The target is a WXG100 family type VII secretion target.

Target sequence: MGQVHATQEQLNAMAQRCEDTGQSIARGMAHLLDRIQSLGGAGFQGTANNALQDVSVQLNDGLTKIINALDELAGKMSNASKQYGQHDEDAAQEIRSAAASTGDSSVISILRG

Starting binder sequence: SEERIARKLRLIEAFLDASDEEFRGLFEEALDASDDGSDEGLGRFLRAVRPLLDAMDDFERELAVAIEALEQ

Predicted complex (target, then binder):
């Protein structure tokens, strides 16, 4: 029981660490996408606006893939933790909540525009 | 075994630590390169974003490797 509890704690801590990494990347991305929105408001012509839109799409697509992969990794850690006799599904939910709360950006409206 | 899991988790943690530092630097470079009005500033920004996009692709690939490692 003591060794199983220690392994469960390590798995849960790493699932939380996946959340922390996702939050850090999403926060940096939100700042960058907000800057791109400001650049788009500066009145650049079509070629420059196309380049900004392309970069915004690539950054958003990359962020989505990263968050999904981190969620999958955290989910596997949570499942392994359950195999050691502990039921803790909170880590996977925290990653999804953090991504939703920090990944929302007004630059998404630029991509639509 | 528990020892094998713990070793895998330490390797993943080291990878996430290095990735956090790399991304922090790449975001700072792109934000520092950004400009709100000139063609030269836009060019610097677009060049600074390319390494960030590359690092994101690499990170996703390494996450897939970490996921596979946990299945073994």
């Amino acid at each position: 029981m003591g060794q199983v509890h220690a392994t469960q704690e390590q798995l849960n801590a790493m699932a939380q660490r996946c959340e922390d990494t996702g939050q850090s990347i999403a926060r940096g991305m939100a700042h960058l996408l907000d800057r791109i929105q400001s650049l788009g408001g500066a009145g650049f012509q079509g070629t420059a606006n196309n380049a900004l839109q392309d970069v915004s799409v690539q950054l958003n697509d990359g962020l989505t893939k990263i968050i999904n992969a981190l969620d999958e990794l955290a989910g596997k850690m949570s499942n392994a933790s359950k195999q050691y006799g502990q039921h803790d599904e909170d880590a996977a939910q925290e990653i999804r909540s953090a991504a939703a709360s920090t990944g929302d950006s007004s630059v998404i409206s630029i991509l639509r525009g | 075994s528990e020892e094998r899991i713990a070793r895998k988790l330490r390797l993943i943690e080291a990878f996430l630590d290095a990735s956090d530092e790399e991304f922090r630097g790449l975001f700072e470079e792109a934000l520092d390169a950004s400009d709100d009005g000139s063609d030269e500033g836009l060019g610097r920004f677009l060049r600074a974003v390319r390494p960030l996009l590359d690092a994101m692709d690499d990170f996703e690939r390494e996450l897939a490797v970490a996921i596979e490692a946990l299945e073994q």

All structures and binding outcomes here are computed predictions; none has been measured experimentally.

## Variant 1

The binder's Ala30 touches the target's Leu32, and its Ile67 meets the target's Glu72, Leu73 and Lys76. Is predicted binding enhanced by Ala30→His + Ile67→Leu?

Result: No, greatly diminished. No reliable complex emerges. Histidine may be too bulky for alanine's place, but neither substitution is tested alone.

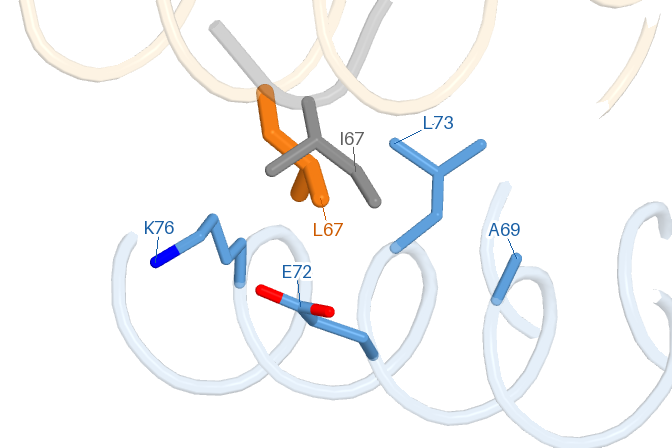
Ile67→Leu, overlaid on the earlier pose near Glu72, Leu73 and Lys76, with the old side chain gray, the new orange and target residues blue. These views use one predicted model apiece and draw its polar contacts as dashes; the text follows the consensus of the predictions, so the two can differ.

## Variant 2

Glu13 touches the target's Met14, loop residue Gly37 grazes Phe44, Glu60 meets Lys65, and Ile67 lies against Leu73 and its neighbours. Would you expect Glu13→Met + Gly37→Tyr + Glu60→Leu + Ile67→Leu to destabilise the complex?

Result: Yes, it is likely much destabilised. The first three new side chains make new target contacts, while Leu67 loses Glu72. Removing a flexible glycine, or an acid beside lysine, may outweigh the added packing.

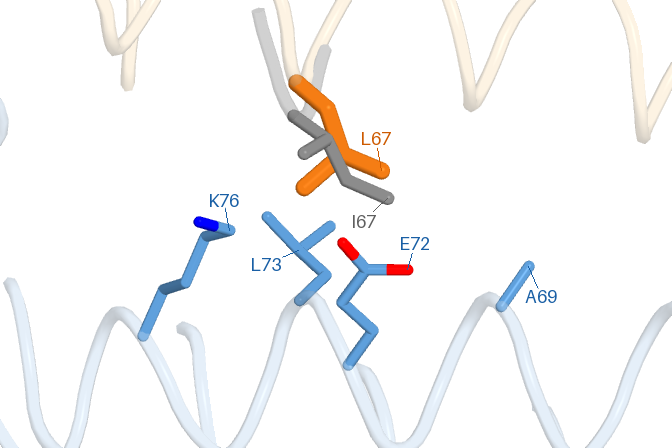
Ile67→Leu beside the target's Ala69, Glu72, Leu73 and Lys76.

## Variant 3

Asp20 forms a salt bridge with the target's Arg17, Ser34 hydrogen-bonds to Arg35, Asp36 skirts Leu39, and Phe45 sits among Leu32, Ile36, Leu39 and Leu52. For predicted binding, is Asp20→Asn + Ser34→Tyr + Asp36→Tyr + Phe45→Tyr an upgrade or a downgrade?

Result: A large downgrade. The binder cannot be placed with confidence. Losing a charge pair and accommodating three tyrosines are both plausible costs.

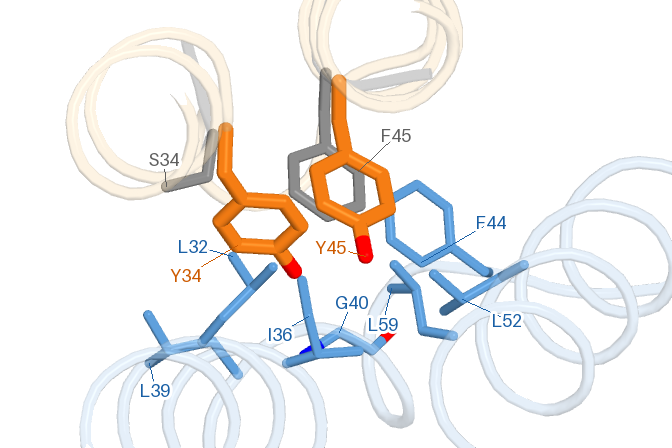
Phe45→Tyr and Ser34→Tyr, with the target's Leu32, Ile36, Leu39 and Leu52.

## Variant 4

Leu9 contacts the target's Gln10, Leu11 and Met14, Leu16 lies loosely near Cys18, Phe23 touches Ile25, and Glu60 meets Lys65. Does Leu9→Tyr + Leu16→Pro + Phe23→Tyr + Glu60→Leu reduce predicted affinity?

Result: Yes, sharply, leaving no dependable pose. Proline is a natural suspect, since it would disrupt backbone hydrogen bonding midway along the binder's first helix.

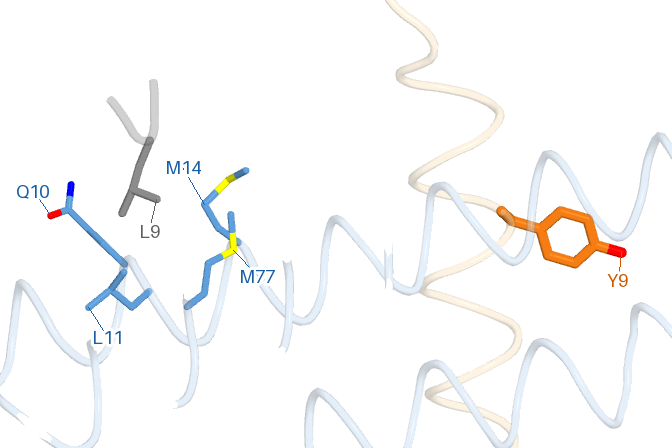
Leu9→Tyr, overlaid on the earlier pose near the target's Gln10, Leu11, Met14 and Met77.

## Variant 5

Asp35 grazes the target's Leu39, Phe45 occupies the patch around Ile36, Leu63 touches Ala69 and Leu70, and Glu71 pairs with Lys76. Is predicted binding enhanced by Asp35→Glu + Phe45→Trp + Leu63→Phe + Glu71→Leu?

Result: No, greatly diminished. Trp45 additionally reaches the target's Val55 and Phe63 reaches Leu73, but Glu35 makes little contact and the Lys76 salt bridge disappears. The larger rings may shift the fit, as the binder also loses contacts elsewhere.

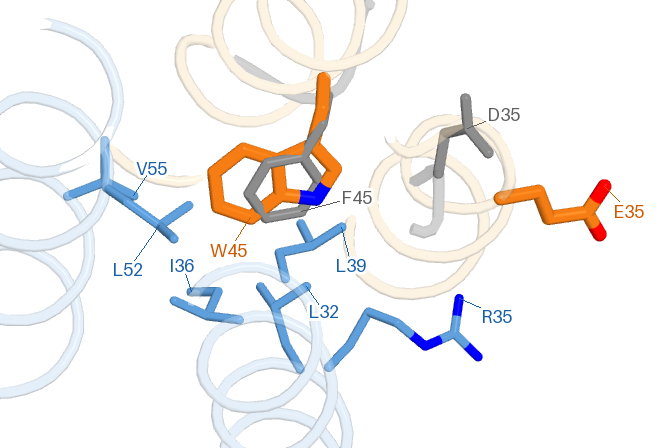
Phe45→Trp and Asp35→Glu, with the target's Leu32, Arg35, Ile36, Leu39 and Val55.

## Variant 6

On the first helix, Ala6 only brushes the target's Gln10, while Leu31 rests against His31, Leu32 and Arg35. Would you expect Ala6→Gln + Leu31→Met to destabilise the complex?

Result: No, it is likely stabilised, and this becomes the working design. Gln6 hydrogen-bonds to the target's Thr7, and Met31 keeps leucine's partners. A longer polar side chain plausibly suits this polar spot, although methionine may contribute too.

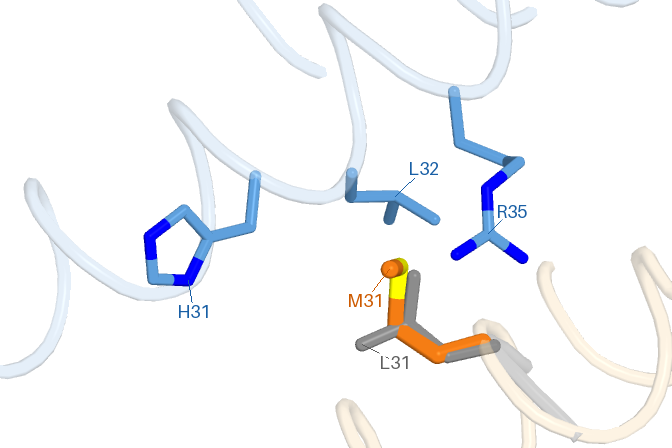
Leu31→Met beside the target's His31, Leu32 and Arg35.

## Variant 7

On the second helix, Leu53 touches the target's Gln58 and Leu59, while Glu71 pairs with Lys76 but sits near the like-charged Glu72. For predicted binding, is Leu53→Phe + Glu71→Asp an upgrade or a downgrade?

Result: A downgrade. Asp71 keeps the salt bridge and Phe53 adds the target's Val55, but the binder's Val49 loses Leu59. The ring may disturb neighbouring packing.

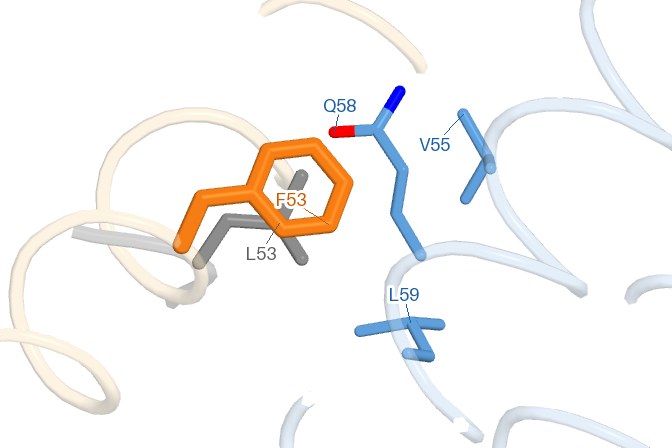
Leu53→Phe beside the target's Val55, Gln58 and Leu59.

## Variant 8

Glu2 touches the target's Gln3, Val4 and Tyr84, and Ile5 also meets Tyr84. Met56 contacts the target's Met29, Gly62, Leu63 and Ile66, and Glu71 pairs with Lys76. Does Glu2→Pro + Ile5→Met + Met56→Gln + Glu71→Asp reduce predicted affinity?

Result: No, it raises it, and all four carry into the working design. Pro2 retains the target's Gln3 and Tyr84, Met5 adds Thr7 and Leu11, and Gln56 hydrogen-bonds to the Leu59 backbone. The shorter Asp71 holds Lys76 while avoiding Glu72. Each could help, and proline is far easier to accommodate at a helix's start than in its middle.

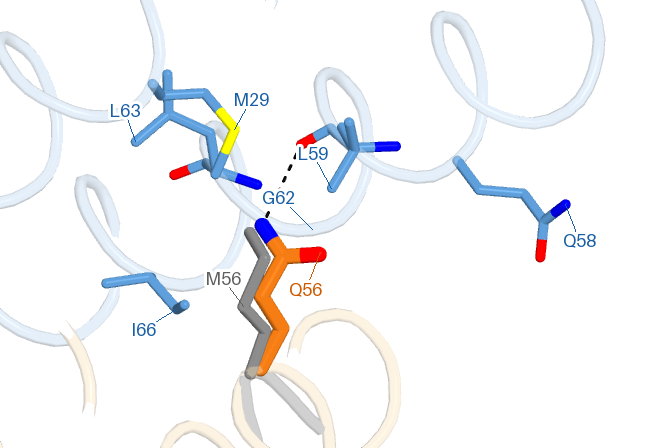
Met56→Gln among the target's Met29, Leu59, Gly62, Leu63 and Ile66.

## Variant 9

Glu13 lies against the target's Met14, and Phe23 against Ile25. Is predicted binding enhanced by Glu13→Val + Phe23→Val?

Result: No, greatly diminished, with no trustworthy binding arrangement. Valine is short and a poor helix former, so two of them may weaken both the packing and the helix.

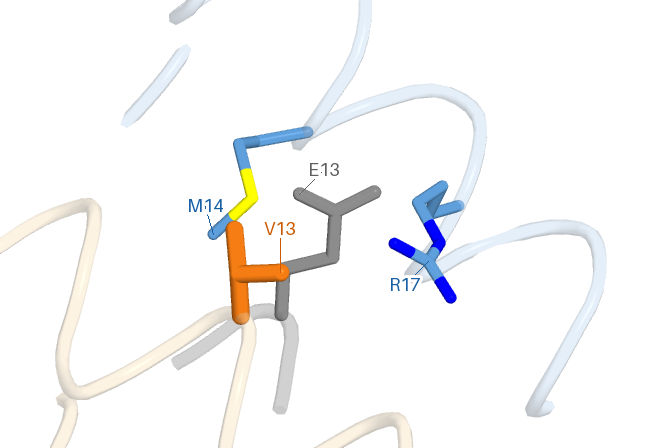
Glu13→Val beside the target's Met14 and Arg17.

## Variant 10

Ser1 makes a backbone-mediated hydrogen bond with the target's Tyr84, and Phe27 covers Ile25, Gly28, Met29 and Leu32. Would you expect Ser1→His + Phe27→Leu to destabilise the complex?

Result: No, stability likely stays about the same, and the working design stands. The hydrogen bond goes, and Leu27 misses the target's Ile25. Neither contact seems essential.

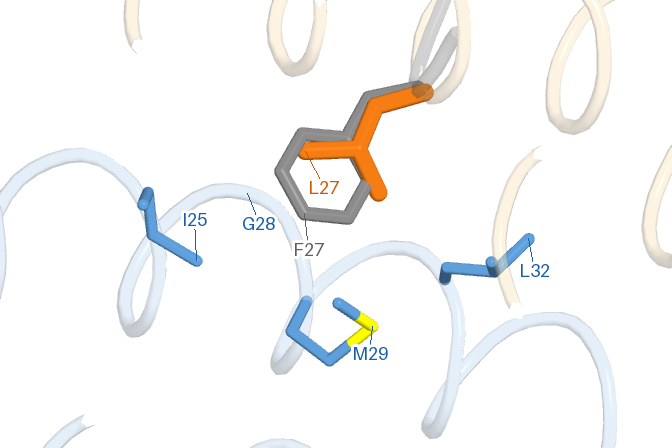
Phe27→Leu beside the target's Ile25, Gly28, Met29 and Leu32.

## Variant 11

Phe27 and Phe59 both touch the target's Ile25, with Phe59 also reaching Ile66 and Leu70. For predicted binding, is Phe27→Gly + Phe59→Leu an upgrade or a downgrade?

Result: Neither; a sideways move. Gly27 makes almost no contact, and Leu59 keeps only the target's Ile66. The binder's Leu52 now reaches Met29, but the contacts do not really explain such tolerance.

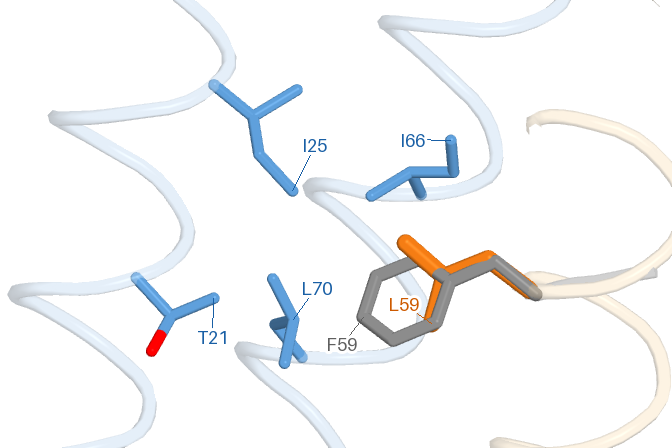
Phe59→Leu near the target's Thr21, Ile25, Ile66 and Leu70.

## Variant 12

Leu42 touches the target's Phe44, Ala48 and Leu52, and Asp71 pairs with Lys76. Does Leu42→Ala + Asp71→Asn reduce predicted affinity?

Result: No, it leaves it roughly as is. Ala42 loses contact, but the binder's Leu46 picks up the target's Leu52 and Val55, perhaps compensating. Asn71 hydrogen-bonds to Lys76, suggesting that a neutral polar partner suffices.

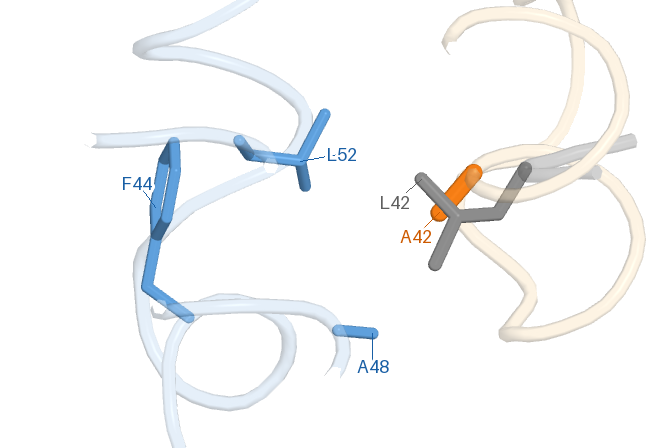
Leu42→Ala near the target's Phe44, Ala48 and Leu52.

## Variant 13

Leu9 contacts the target's Gln10, Leu11, Met14 and Met77, and Phe27 covers the patch around Met29. Phe59 meets the target's Ile25, Ile66 and Leu70, while the binder's own Leu70 touches Leu73, Lys76 and Met77. Is predicted binding enhanced by Leu9→Arg + Phe27→Gln + Phe59→Tyr + Leu70→Tyr?

Result: No, greatly diminished. Arg9 loses the target's Leu11 and Met77, Tyr59 keeps only Ile66, and Tyr70 loses Leu73, although Gln27 hydrogen-bonds to the Ile25 backbone. Since position 27 tolerates even glycine, polar groups at the other three hydrophobic sites seem the likelier cost.

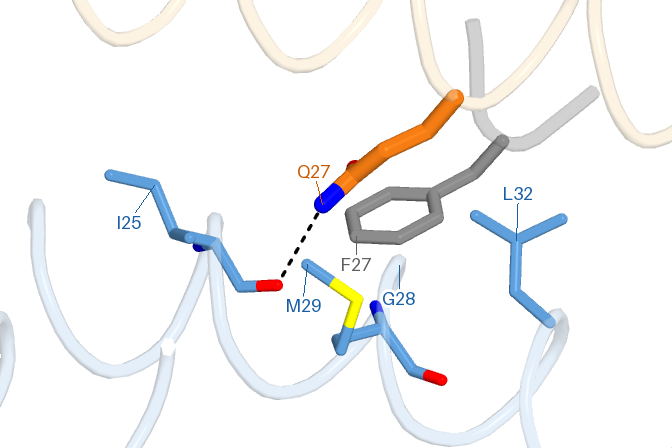
Phe27→Gln beside the target's Ile25, Gly28, Met29 and Leu32.

## Variant 14

Phe27 and Phe45 share the target's Leu32, with Phe45 also touching Ile36, Leu39 and Leu52. Would you expect Phe27→Asn + Phe45→His to destabilise the complex?

Result: No, stability is likely little changed. Asn27 hydrogen-bonds to the target's Gly28 backbone, His45 retains Ile36 and Leu39, and the binder's Glu13 gains a salt bridge with Arg17. These polar gains may offset the lost packing.

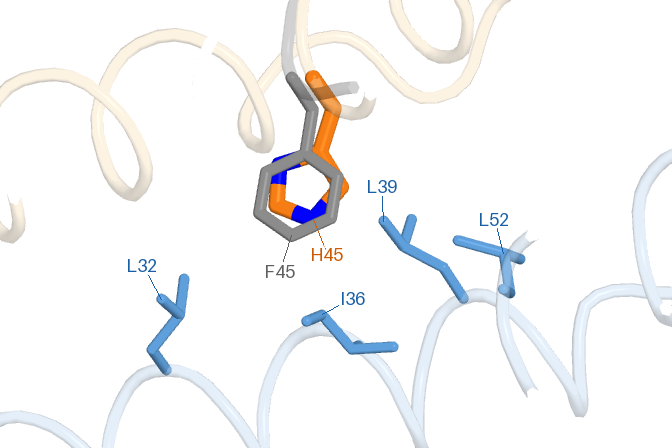
Phe45→His among the target's Leu32, Ile36, Leu39 and Leu52.

## Variant 15

Phe45 fills the target's patch around Ile36 and Leu39, and Leu53 rests on Gln58 and Leu59. For predicted binding, is Phe45→Ala + Leu53→Ile an upgrade or a downgrade?

Result: Neither; it comes out about level. Ile53 keeps both partners, while Ala45 scarcely reaches the target. The binder's Leu42 and Leu46 gain contacts and may cover for the missing ring.

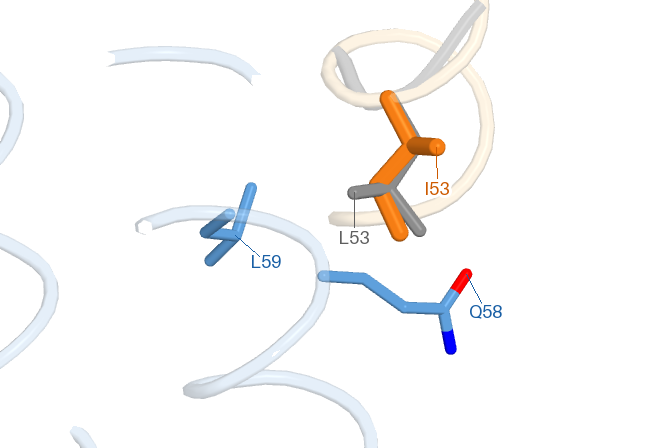
Leu53→Ile beside the target's Gln58 and Leu59.

## Variant 16

Val49 touches the target's Val55 and Leu59, and Leu53 touches Gln58 and Leu59. Does Val49→Ile + Leu53→Ile reduce predicted affinity?

Result: No, it stays much the same. Both isoleucines keep those partners, suggesting that this surface accepts similarly sized aliphatic side chains.

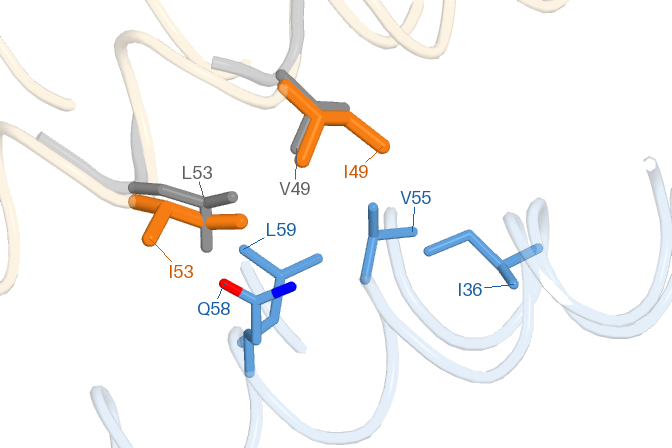
Val49→Ile and Leu53→Ile near the target's Val55, Gln58 and Leu59.

## Variant 17

Ser1 hydrogen-bonds with the target's Tyr84, Asp35 now pairs with Arg35, Leu53 meets Gln58 and Leu59, and Phe59 touches Ile25, Ile66 and Leu70. Is predicted binding enhanced by Ser1→Met + Asp35→Glu + Leu53→Trp + Phe59→Arg?

Result: No, greatly diminished. The hydrogen bond and salt bridge vanish, Trp53 adds the target's Val55, and Arg59 only grazes Ile66. Charge in a hydrophobic site and another ring at 53 are probable liabilities.

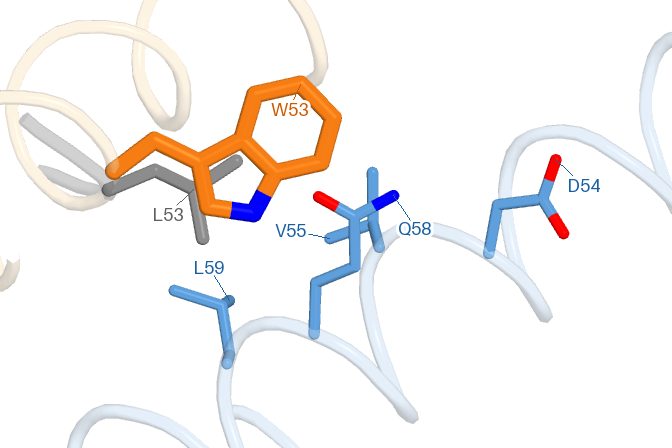
Leu53→Trp beside the target's Val55, Gln58 and Leu59.

## Variant 18

Gln6 hydrogen-bonds to the target's Gln3 and Thr7, Leu16 touches Arg17 and Cys18, Ser38 brushes Phe44, and Leu70 meets Leu73, Lys76 and Met77. Would you expect Gln6→Asn + Leu16→Met + Ser38→Met + Leu70→Trp to destabilise the complex?

Result: Yes, likely severely, as no convincing complex is modelled. Asparagine may fall short of glutamine's partners, and tryptophan may crowd position 70.

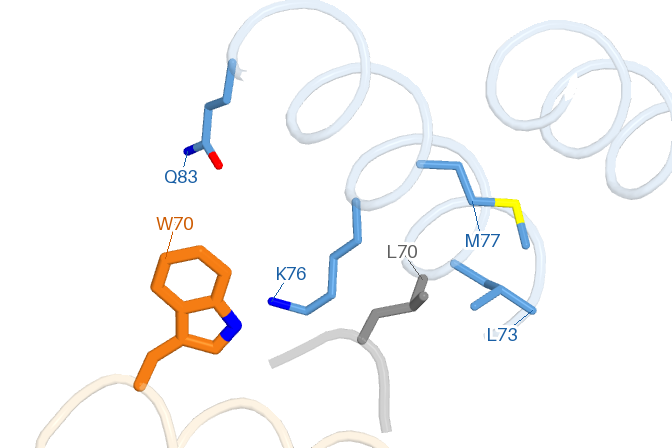
Leu70→Trp, overlaid on the earlier pose near the target's Leu73, Lys76 and Met77.

## What the target wants

The best design is variant 8, carrying Glu2→Pro + Ile5→Met + Ala6→Gln + Leu31→Met + Met56→Gln + Glu71→Asp. It is predicted to bind far better than the start, with a confidently modelled interface.

Final binder sequence: SPERMQRKLRLIEAFLDASDEEFRGLFEEAMDASDDGSDEGLGRFLRAVRPLLDAQDDFERELAVAIEALDQ

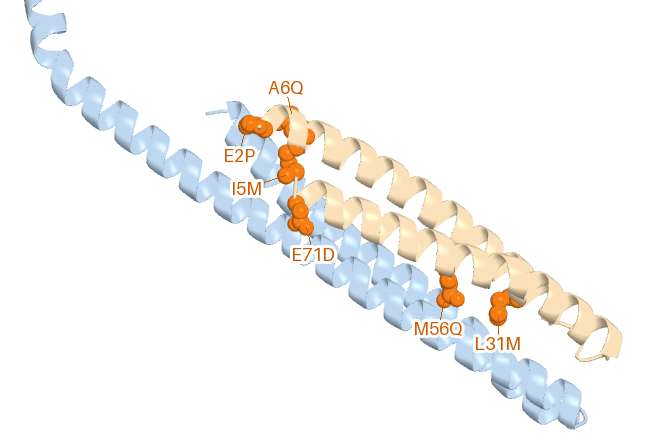
The final complex, with the target pale blue, the binder pale orange and substituted side chains as orange spheres.

The predictions favour two helices laying hydrophobic side chains along the target: the binder's Met5, Leu9 and Ile12 around Leu11, Met14 and Met77; Phe23 on Ile25; Val49 and Leu53 on Leu59; and Phe59, Leu63, Ile67 and Leu70 along the stretch from Ile66 to Met77. They also favour matched polar partners: the binder's Gln6 at Thr7, Asp17 and Asp20 at Arg17, Ser34 and Asp35 at Arg35, Gln56 at the Leu59 backbone, and aspartate or asparagine at 71 for Lys76.

Binder positions 27, 42 and 45 tolerate smaller residues in the variants tried, and 59 accepts leucine. The predictions disfavour variants with larger rings at 45, 53, 63 or 70, arginine or tyrosine at 9 or 59, leucine at 60 or 67, valines at 13 and 23, or a mid-helix proline. Because substitutions always come in groups, these individual preferences remain inferences.